# Building a Minibinder for Pyridoxamine 5'-Phosphate Oxidase, Swap by Swap

The target is pyridoxamine 5'-phosphate oxidase from Cytophagales, an enzyme that makes the active form of vitamin B6. The chain used here may be only one domain of it.

Target sequence: MLSELTSDVIETMLVNQYFGRLGCAAENRILIEPVMYYYDGHFIYGLTRQGTKTQLLHKNPNVAFEIDEAVGQGSWRSVVIEGVYEELLGDDRDDALFFLRQRKIPVFADERFGYPGVEAPVGHKVVYPVVYRIRIVSKTGRCYQRSLDFHQIVEDHTA

The site combines three kinds of surface. Helical residues D91, D92 and D95 form an acidic patch. Farther along come the greasy rings of F98 and F99, then Q102 and the basic loop residues R103 and K104. Around them lie E11, L14, V15 and N16 from a helix, the loop from Y38 to H42, and F43 on a strand.

The binder is a 65-residue minibinder with three helices.

Starting design: MSEREKLIKYLAKRMTRRLRKIIDDEAAVIRAIENVLKNSLLSEEDKKLFKEEALKELKALKEAQ

Backbone model:
């Protein structure tokens, strides 16, 4: 059975998770990429590399963002965010980077990313990360609950 | 006061001031700080210091108006 999530469940999922899917589109291209994030109750923060995704985002900053979780026996919950991509500079960027690093984001495990105020190691090409936030426009939560008959169907087939 | 405590206080003040510029509601600023700290690897001592300094900064900003 498909139903809607309450606001409280949506907020709990966004706060407690750290991995989702970011969708963007421009010039007849659509990209969906896995991202690590944190949600502070108001904005979603992440980081990425300069490339095709940021080129599209500069042309169209409207994004979709999705998280989900399995809740057992074929049941699931999902949150879809509509929002606006904003690149962060200065102190906003530094603060977001500090907390993104605290969550052990895999992109930060790559020593090629520059850190503010620290010189790149000799012989390394510095990949300066783009730090962004998503200004949330809307949140939609859905869940699916599988029928109680699942265990009986399995038993009938195996008996 | 240790250098770590000085850094935590500095970050708390700066983050709080910048969030207050873009979030109108002080309760929402406090919730944002709590959520960031909840999911951080900071020690409980550092989290407590961060939150205490953030609350102090919000009070100072309110009184400066």
């Amino acid at each position: 059975m498909l139903s809607e999530l309450t606001s409280d469940v949506i907020e709990t999922m966004l706060v407690n998770q750290y991995f989702g899917r970011l969708g963007c589109a421009a010039e007849n291209r659509i990209l969906i990429e896995p991202v690590m994030y944190y949600y502070d109750g108001h904005f979603i923060y992440g980081l990425t590399r300069q490339g095709t995704k940021t080129q599209l985002l500069h042309k169209n900053p409207n994004v979709a963002f999705e998280i989900d979780e399995a809740v057992g026996q074929g049941s699931w919950r999902s949150v879809v965010i509509e929002g606006v991509y904003e690149e962060l500079l200065g102190d906003d960027r530094d603060d977001a980077l500090f907390f993104l690093r605290q969550r052990k984001i895999p992109v930060f495990a790559d020593e090629r990313f520059g850190y503010p105020g620290v010189e790149a190691p000799v012989g390394h090409k510095v990949v300066y990360p783009v730090v962004y936030r998503i200004r949330i426009v809307s949140k939609t939560g859905r869940c699916y609950q599988r029928s109680l008959d699942f265990h009986q169907i399995v038993e009938d087939h195996t008996a | 006061m240790s250098e770590r405590e000085k850094l935590i206080k500095y970050l708390a003040k700066r983050m709080t001031r910048r969030l207050r510029k873009i979030i109108d509601d002080e309760a929402a600023v406090i919730r944002a700080i709590e959520n960031v700290l909840k999911n951080s690897l900071l020690s409980e001592e550092d989290k407590k210091l961060f939150k205490e300094e953030a609350l102090k900064e919000l009070k100072a900003l309110k009184e400066a108006q």

In its modelled complex, binder helix 1 sets R14 and R18 against the acids and L11 and M15 against F98 and F99. Helix 2 and the loop after it face V15, the Y38 to H42 loop and the R103 end of the site. Helix 3 adds F50, which rests on F99.

No laboratory measurements stand behind this account: structures and binding outcomes alike are computed, and whether any design really binds is unknown. Each variant is built from the reference, the best-ranked design so far, and compared with it. A variant that ranks better becomes the new reference, swaps included; otherwise its swaps are dropped.

## I22V + N35K + N39Q

I22 sits near the end of helix 1, while N35 and N39 are in helix 2. With all three swapped, the variant is predicted to bind better than the starting design and becomes the reference. V22 loses the steady contact that I22 had with the target's F43. K35 keeps N35's contacts with V15 and D40 and adds G41. The side chain of N39 hydrogen-bonds to the backbone of V15; that of Q39 bonds to the backbone of the target's Y39 instead, and also touches V15, Y38 and R103. The binder's own backbone at Q39 now bonds with R103 and K104. The longer reach of glutamine may contribute, but the three swaps are not separated.

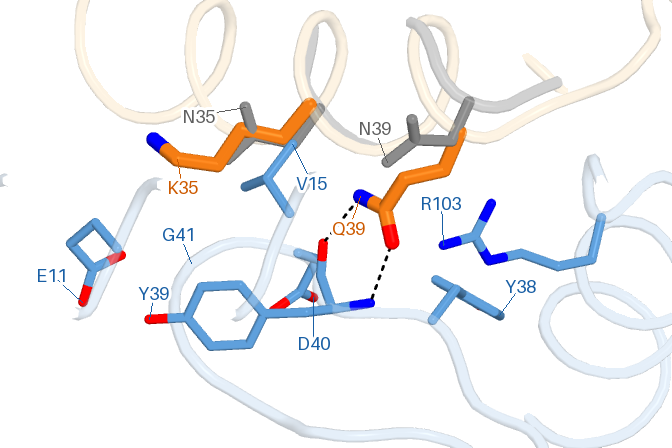
N39Q and N35K near the target's V15, Y38, Y39, D40 and R103, with old side chains in gray, new ones in orange and target residues in blue. Here and below, any dashes link polar atoms that lie close in one sampled model; the discussion ignores those that don't recur across predictions.

## K35E + F50L

This variant changes K35 in helix 2 and F50 in helix 3. It ranks far worse, and the reference stands. In the reference, K35 touches V15, D40 and G41, while F50 lies on F99. The variant's placement on the target is not modelled reliably, so its new contacts cannot be read. One plausible cause is charge: glutamate puts a negative group where lysine's positive one sits near D40. The share owed to F50L is unknown.

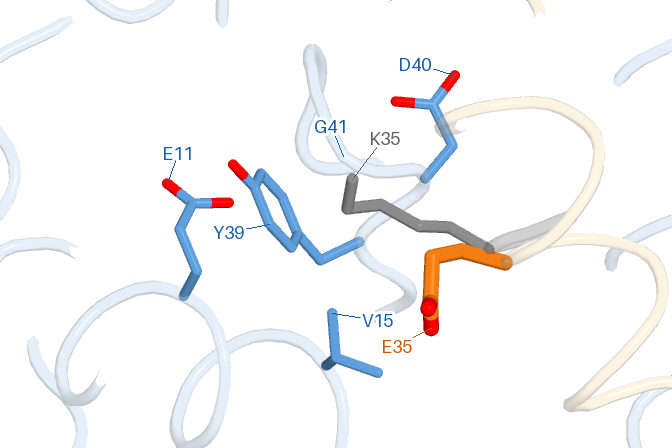
K35E beside the target's E11, V15, Y39, D40 and G41.

## R14Y + V36L

R14 is in the middle of helix 1, and V36 is in helix 2. Swapping both is expected to hurt binding badly, so neither is kept. R14 forms salt bridges with D91 and D95, and V36 nestles among Y38, D40 and F99. With the variant, the model settles on no trustworthy arrangement. Tyrosine has no positive charge to offer the acids, which may explain much of the loss, though V36L could also contribute.

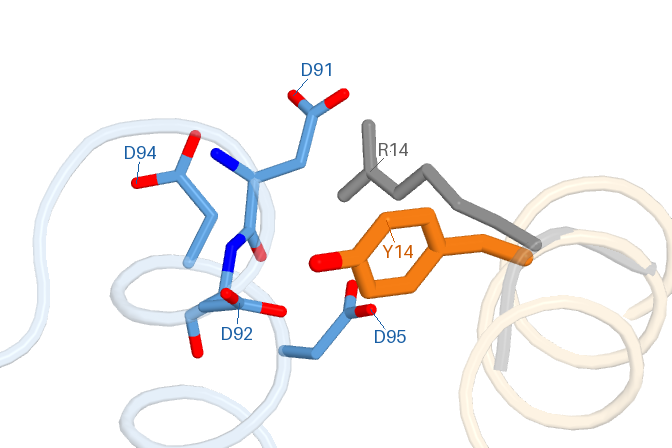
R14Y, laid onto the reference's pose, near the target's D91, D92, D94 and D95.

## L42W + F50Y

L42 lies in the loop after helix 2 and F50 in helix 3; here both become larger aromatic residues. The variant scores far below the reference in predicted binding and is set aside. Before the change, L42 covers F98 and F50 covers F99. Afterwards the modelled complex is too uncertain to interpret. Tryptophan is much bulkier than leucine and may not fit at L42. F50Y keeps the ring and adds a hydroxyl, but its own effect is not isolated.

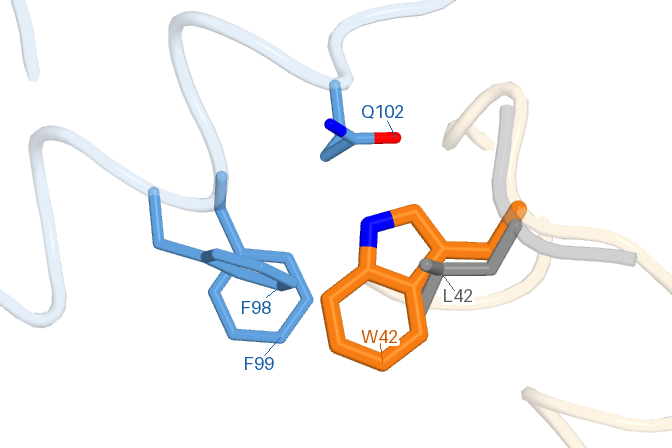
L42W, laid onto the reference's pose, near the target's F98, F99 and Q102.

## R14Y + L41E

R14Y returns, this time paired with a change at L41 in the loop after helix 2. Computed binding goes down by a large margin, and the reference is unchanged. R14 again gives up its place opposite D91 and D95. L41 had touched Q102 and K104 while its backbone paired with that of Q102. No dependable pose emerges to show what E41 does. A glutamate near K104 could look attractive on charge grounds, yet any such benefit does not rescue the pair. The loss of arginine's charge remains a reasonable suspect.

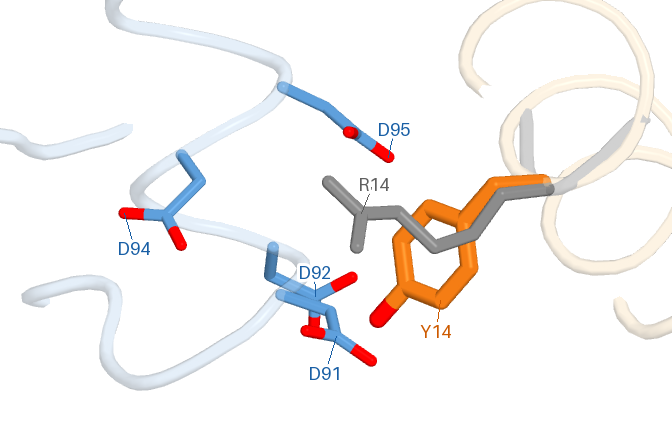
R14Y, laid onto the reference's pose, near the target's D91, D92, D94 and D95.

## L11F + L41Q + F50R

These swaps fall in helix 1, the loop after helix 2, and helix 3. Together they give a variant that ranks far worse, so the reference carries on. L11 rests on F98, L41 on Q102 and K104, and F50 on F99. The variant's position is again poorly determined, leaving the replacements' contacts unknown. Putting a charged arginine in place of a greasy ring against F99 is a likely handicap, but the other two swaps may share the blame.

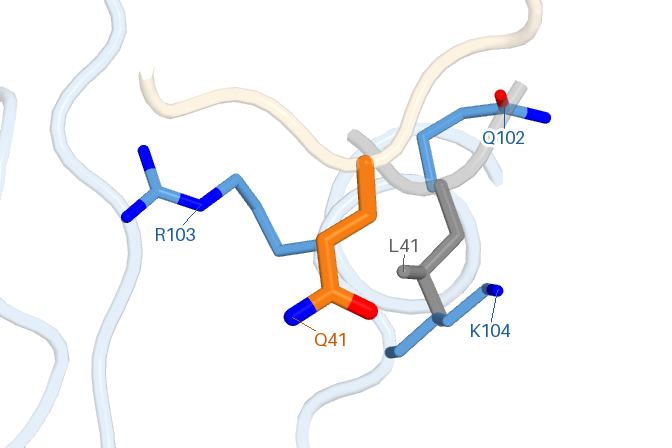
L41Q near the target's Q102, R103 and K104.

## L7F + I8V + R14H

All three positions are in helix 1. The variant is predicted to bind far worse, and none of its swaps is retained. L7 only grazes F98 in the reference, and I8 has no lasting contact, so R14, with its salt bridges to D91 and D95, has the most to lose. The new complex cannot be modelled with confidence. Histidine is mostly uncharged near neutral pH, which would make it a weaker partner for the acids. That inference fits the R14Y variants too, although R14 has never been changed alone.

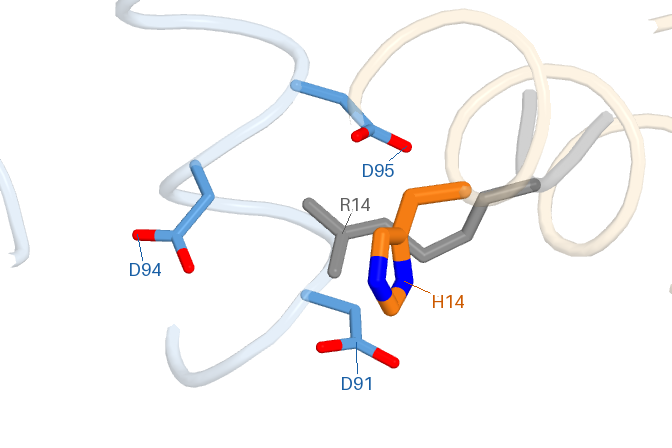
R14H near the target's D91, D94 and D95.

## M15Q + L42M

M15 faces the target from helix 1, and L42 from the loop after helix 2. This variant ranks worse than the reference, which stays in place. M15 covers F99 and L42 covers F98, so both swaps touch the greasy part of the site. Their new contacts are unclear because the pose is unreliable. Glutamine is polar and probably suits the ring of F99 less well than methionine does; the effect of L42M cannot be told apart.

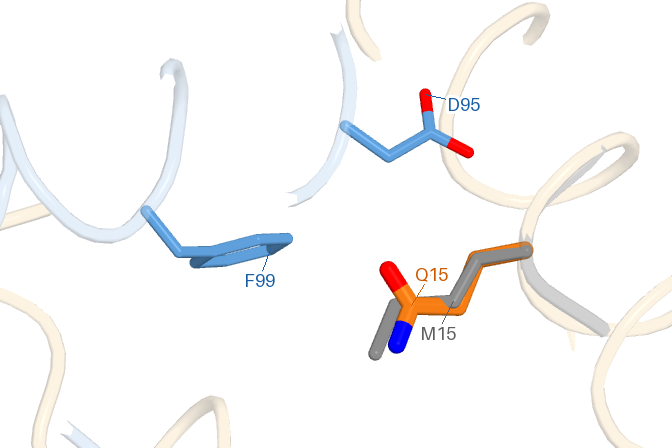
M15Q, laid onto the reference's pose, near the target's D95 and F99.

## A32S + L41N

A32 is in helix 2, and L41 is in the loop that follows. Swapping both sends computed binding up by a large margin, and the variant becomes the reference. A32 merely touches D40, whereas the side chain of S32 hydrogen-bonds to D40's backbone. N41 keeps the backbone pairing with Q102 and the contact with K104, but no longer packs against Q102. Elsewhere, L11 reaches D95, R14 adds a salt bridge with D92, and K35 gains one with E11; K35 leaves G41, and S40 leaves F99. Serine's hydroxyl offers a hydrogen bond that alanine cannot, a probable part of the gain. How much belongs to L41N is not known.

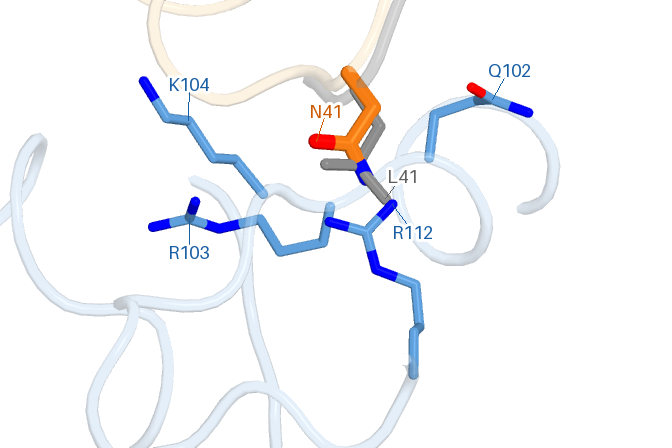
L41N near the target's Q102, R103, K104 and R112.

## L11I + I23Y

L11 sits in helix 1, and I23 in the loop just after it. The variant ranks worse, leaving the reference as it was. I11 stays on F98 but loses D95. I23 packs against H42, while Y23 only brushes D40, G41 and H42. Farther off, R14 loses its salt bridge with D92 and its packing on D95, and K35 trades its salt bridge with E11 for contact with G41. L42 gains contact with Q102. The lost charge pairs may outweigh that gain, though neither swap can be held solely responsible.

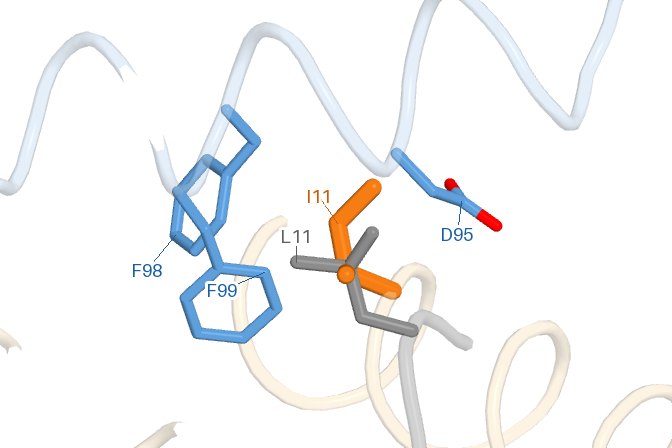
L11I near the target's D95, F98 and F99.

## V36I + Q39M

Both positions are in helix 2. The variant is expected to bind far worse, and its swaps are discarded. V36 fits among Y38, D40 and F99. Q39 touches V15, Y38, the target's Y39 and R103; its side chain hydrogen-bonds to Y39's backbone, and its own backbone bonds with R103 and K104. None of this can be traced in the variant, whose placement is uncertain. Methionine lacks the amide that lets glutamine make its side-chain hydrogen bond, a likely cost. V36I may add to it.

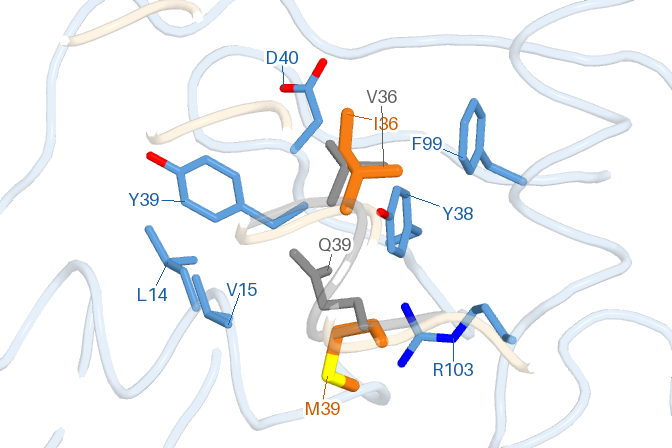
Q39M and V36I near the target's V15, Y38, Y39, D40, F99 and R103.

## R18E + S32A

R18 is in helix 1, and S32 is in helix 2. With both swapped, the variant scores far below the reference in predicted binding, so R18 and S32 remain. In this reference, R18 forms a salt bridge with D40 and a hydrogen bond to Y45, while S32 bonds to D40's backbone. The variant yields no clear view of what replaces them. Glutamate reverses the charge in an acidic neighborhood, which probably causes repulsion. S32A also removes a hydrogen-bonding hydroxyl, but its separate effect is untested.

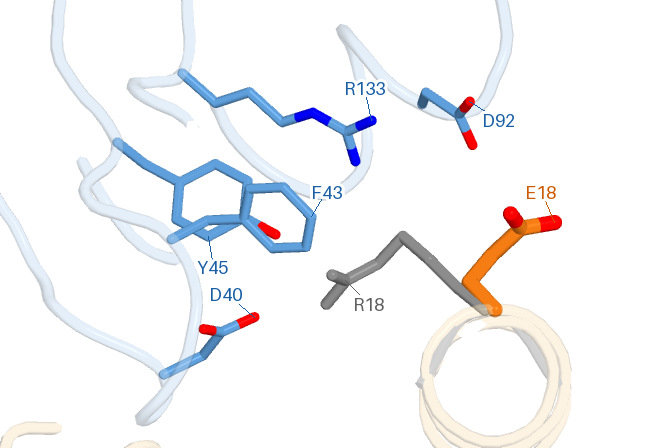
R18E, laid onto the reference's pose, near the target's D40, F43, Y45, D92 and R133.

## I8M + Y10K

These two swaps are close together in helix 1. The variant ranks better and becomes the reference. I8 had no steady contact, whereas M8 rests on F98. Y10 had only brushed D91, and K10 makes no lasting contact at all. Nearby, R18 gains packing on D95 and V22 now touches F43, while R14 loses its D92 salt bridge and its packing on D95. Methionine's long, greasy side chain plausibly helps at F98, though Y10K came with it.

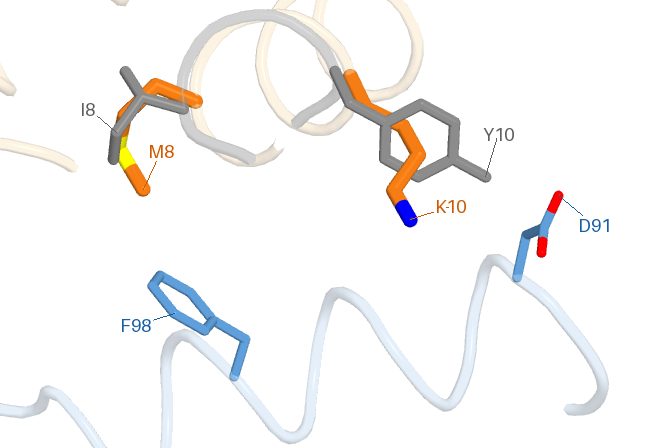
I8M and Y10K near the target's D91 and F98.

## R18Y + N41Y

This variant puts tyrosine at R18 in helix 1 and at N41 in the loop after helix 2. It is predicted to bind worse, and the reference holds. R18 now forms salt bridges with D92 and D95; Y18 turns to F43 and R133, hydrogen-bonding to Y45 and R133. Y41 keeps the backbone pairing with Q102 and the contact with K104, adds R103, and moves its side-chain hydrogen bond from R103's backbone to I105's. New contacts thus appear at both positions, but losing a positive charge beside the acids may cost more.

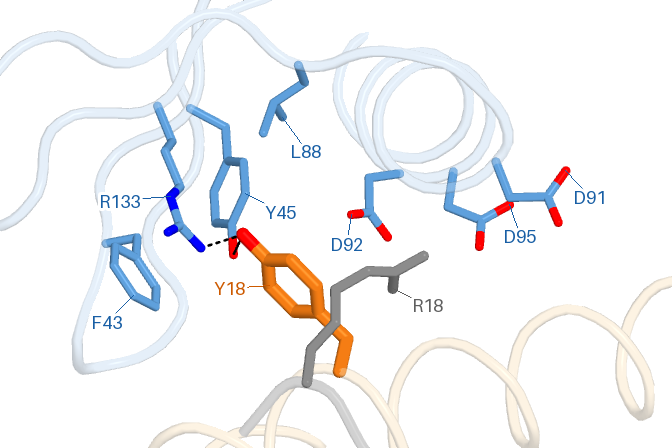
R18Y near the target's F43, Y45, D92, D95 and R133.

## M15V + L19H + L42F

M15 and L19 are in helix 1, and L42 is in the loop after helix 2. Computed binding goes down sharply, and all three swaps are dropped. M15 lies on F99, L42 touches F98 and Q102, and L19 barely meets D40. The variant cannot be placed confidently, so its contacts stay unknown. Valine is shorter than methionine and may cover F99 less fully, but the trio offers no way to apportion the loss.

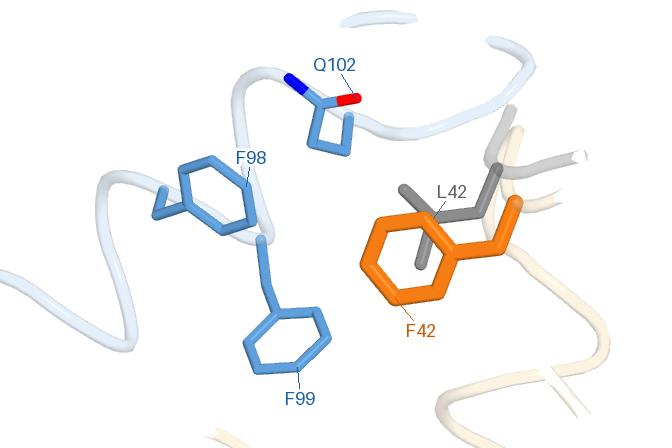
L42F near the target's F98, F99 and Q102.

## I23L + V36Y

I23 is in the loop after helix 1, and V36 is in helix 2. The variant ranks far worse, and the reference is kept. L23 loses I23's packing on H42 and only skims G41. Y36 stays against Y38 and F99 and hydrogen-bonds to F99's backbone, but leaves D40. Meanwhile, Q39 exchanges its bond to the backbone of the target's Y39 for one to R103, K38 leaves V15, and L11 gains F99. These mixed changes do not clearly explain so large a drop.

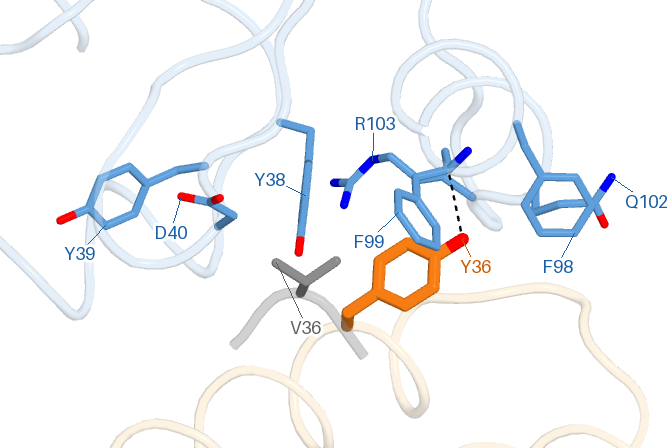
V36Y near the target's Y38, D40, F98, F99 and R103.

## The best design

The best-ranked design overall is the I8M + Y10K variant, which also carries I22V, N35K, N39Q, A32S and L41N. It is predicted to bind far better than the starting design, and its interface is modelled with confidence.

Final design: MSEREKLMKKLAKRMTRRLRKVIDDEAAVIRSIEKVLKQSNLSEEDKKLFKEEALKELKALKEAQ

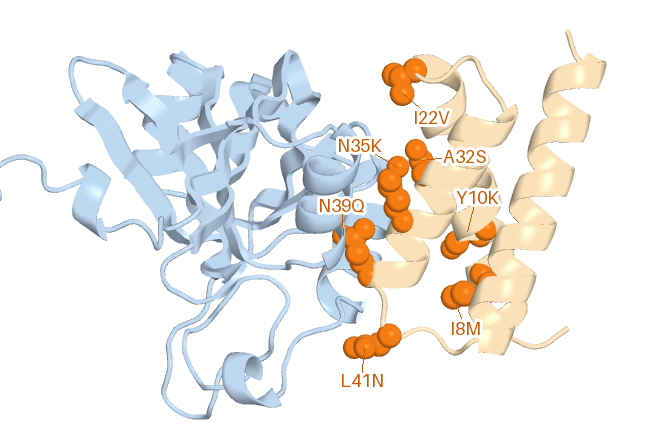
The whole final complex, with the target in pale blue, the binder in pale orange, and the side chains that differ from the start as orange spheres.

## What this target wants from a binder

Facing D91, D92 and D95, the predictions favor arginine at binder positions 14 and 18. Every variant that replaces either one ranks lower, though always with other swaps present. Neutral or negative side chains look like poor choices there.

Over F98 and F99, they favor greasy side chains of fitting size: M8, L11, M15, L42 and F50, with compact V36 alongside. Being greasy or aromatic is not enough, since variants with larger aromatics at 42, or with leucine or tyrosine at 50, also fall short. Those swaps were never tested alone.

Near V15 and the Y38 to H42 loop, the favored set is S32, K35 and Q39, which combine hydrogen bonds with a positive charge near E11 and D40. I23 is best left alone on present evidence. At position 41, asparagine belongs to a better-ranked pair, while variants with glutamate, glutamine or tyrosine do worse; polarity alone therefore does not explain the preference.

Finally, K47 lies close to the target's K104, and like charges repel. No variant tests that position, so a neutral or acidic residue there is an idea to model, not a lesson learned.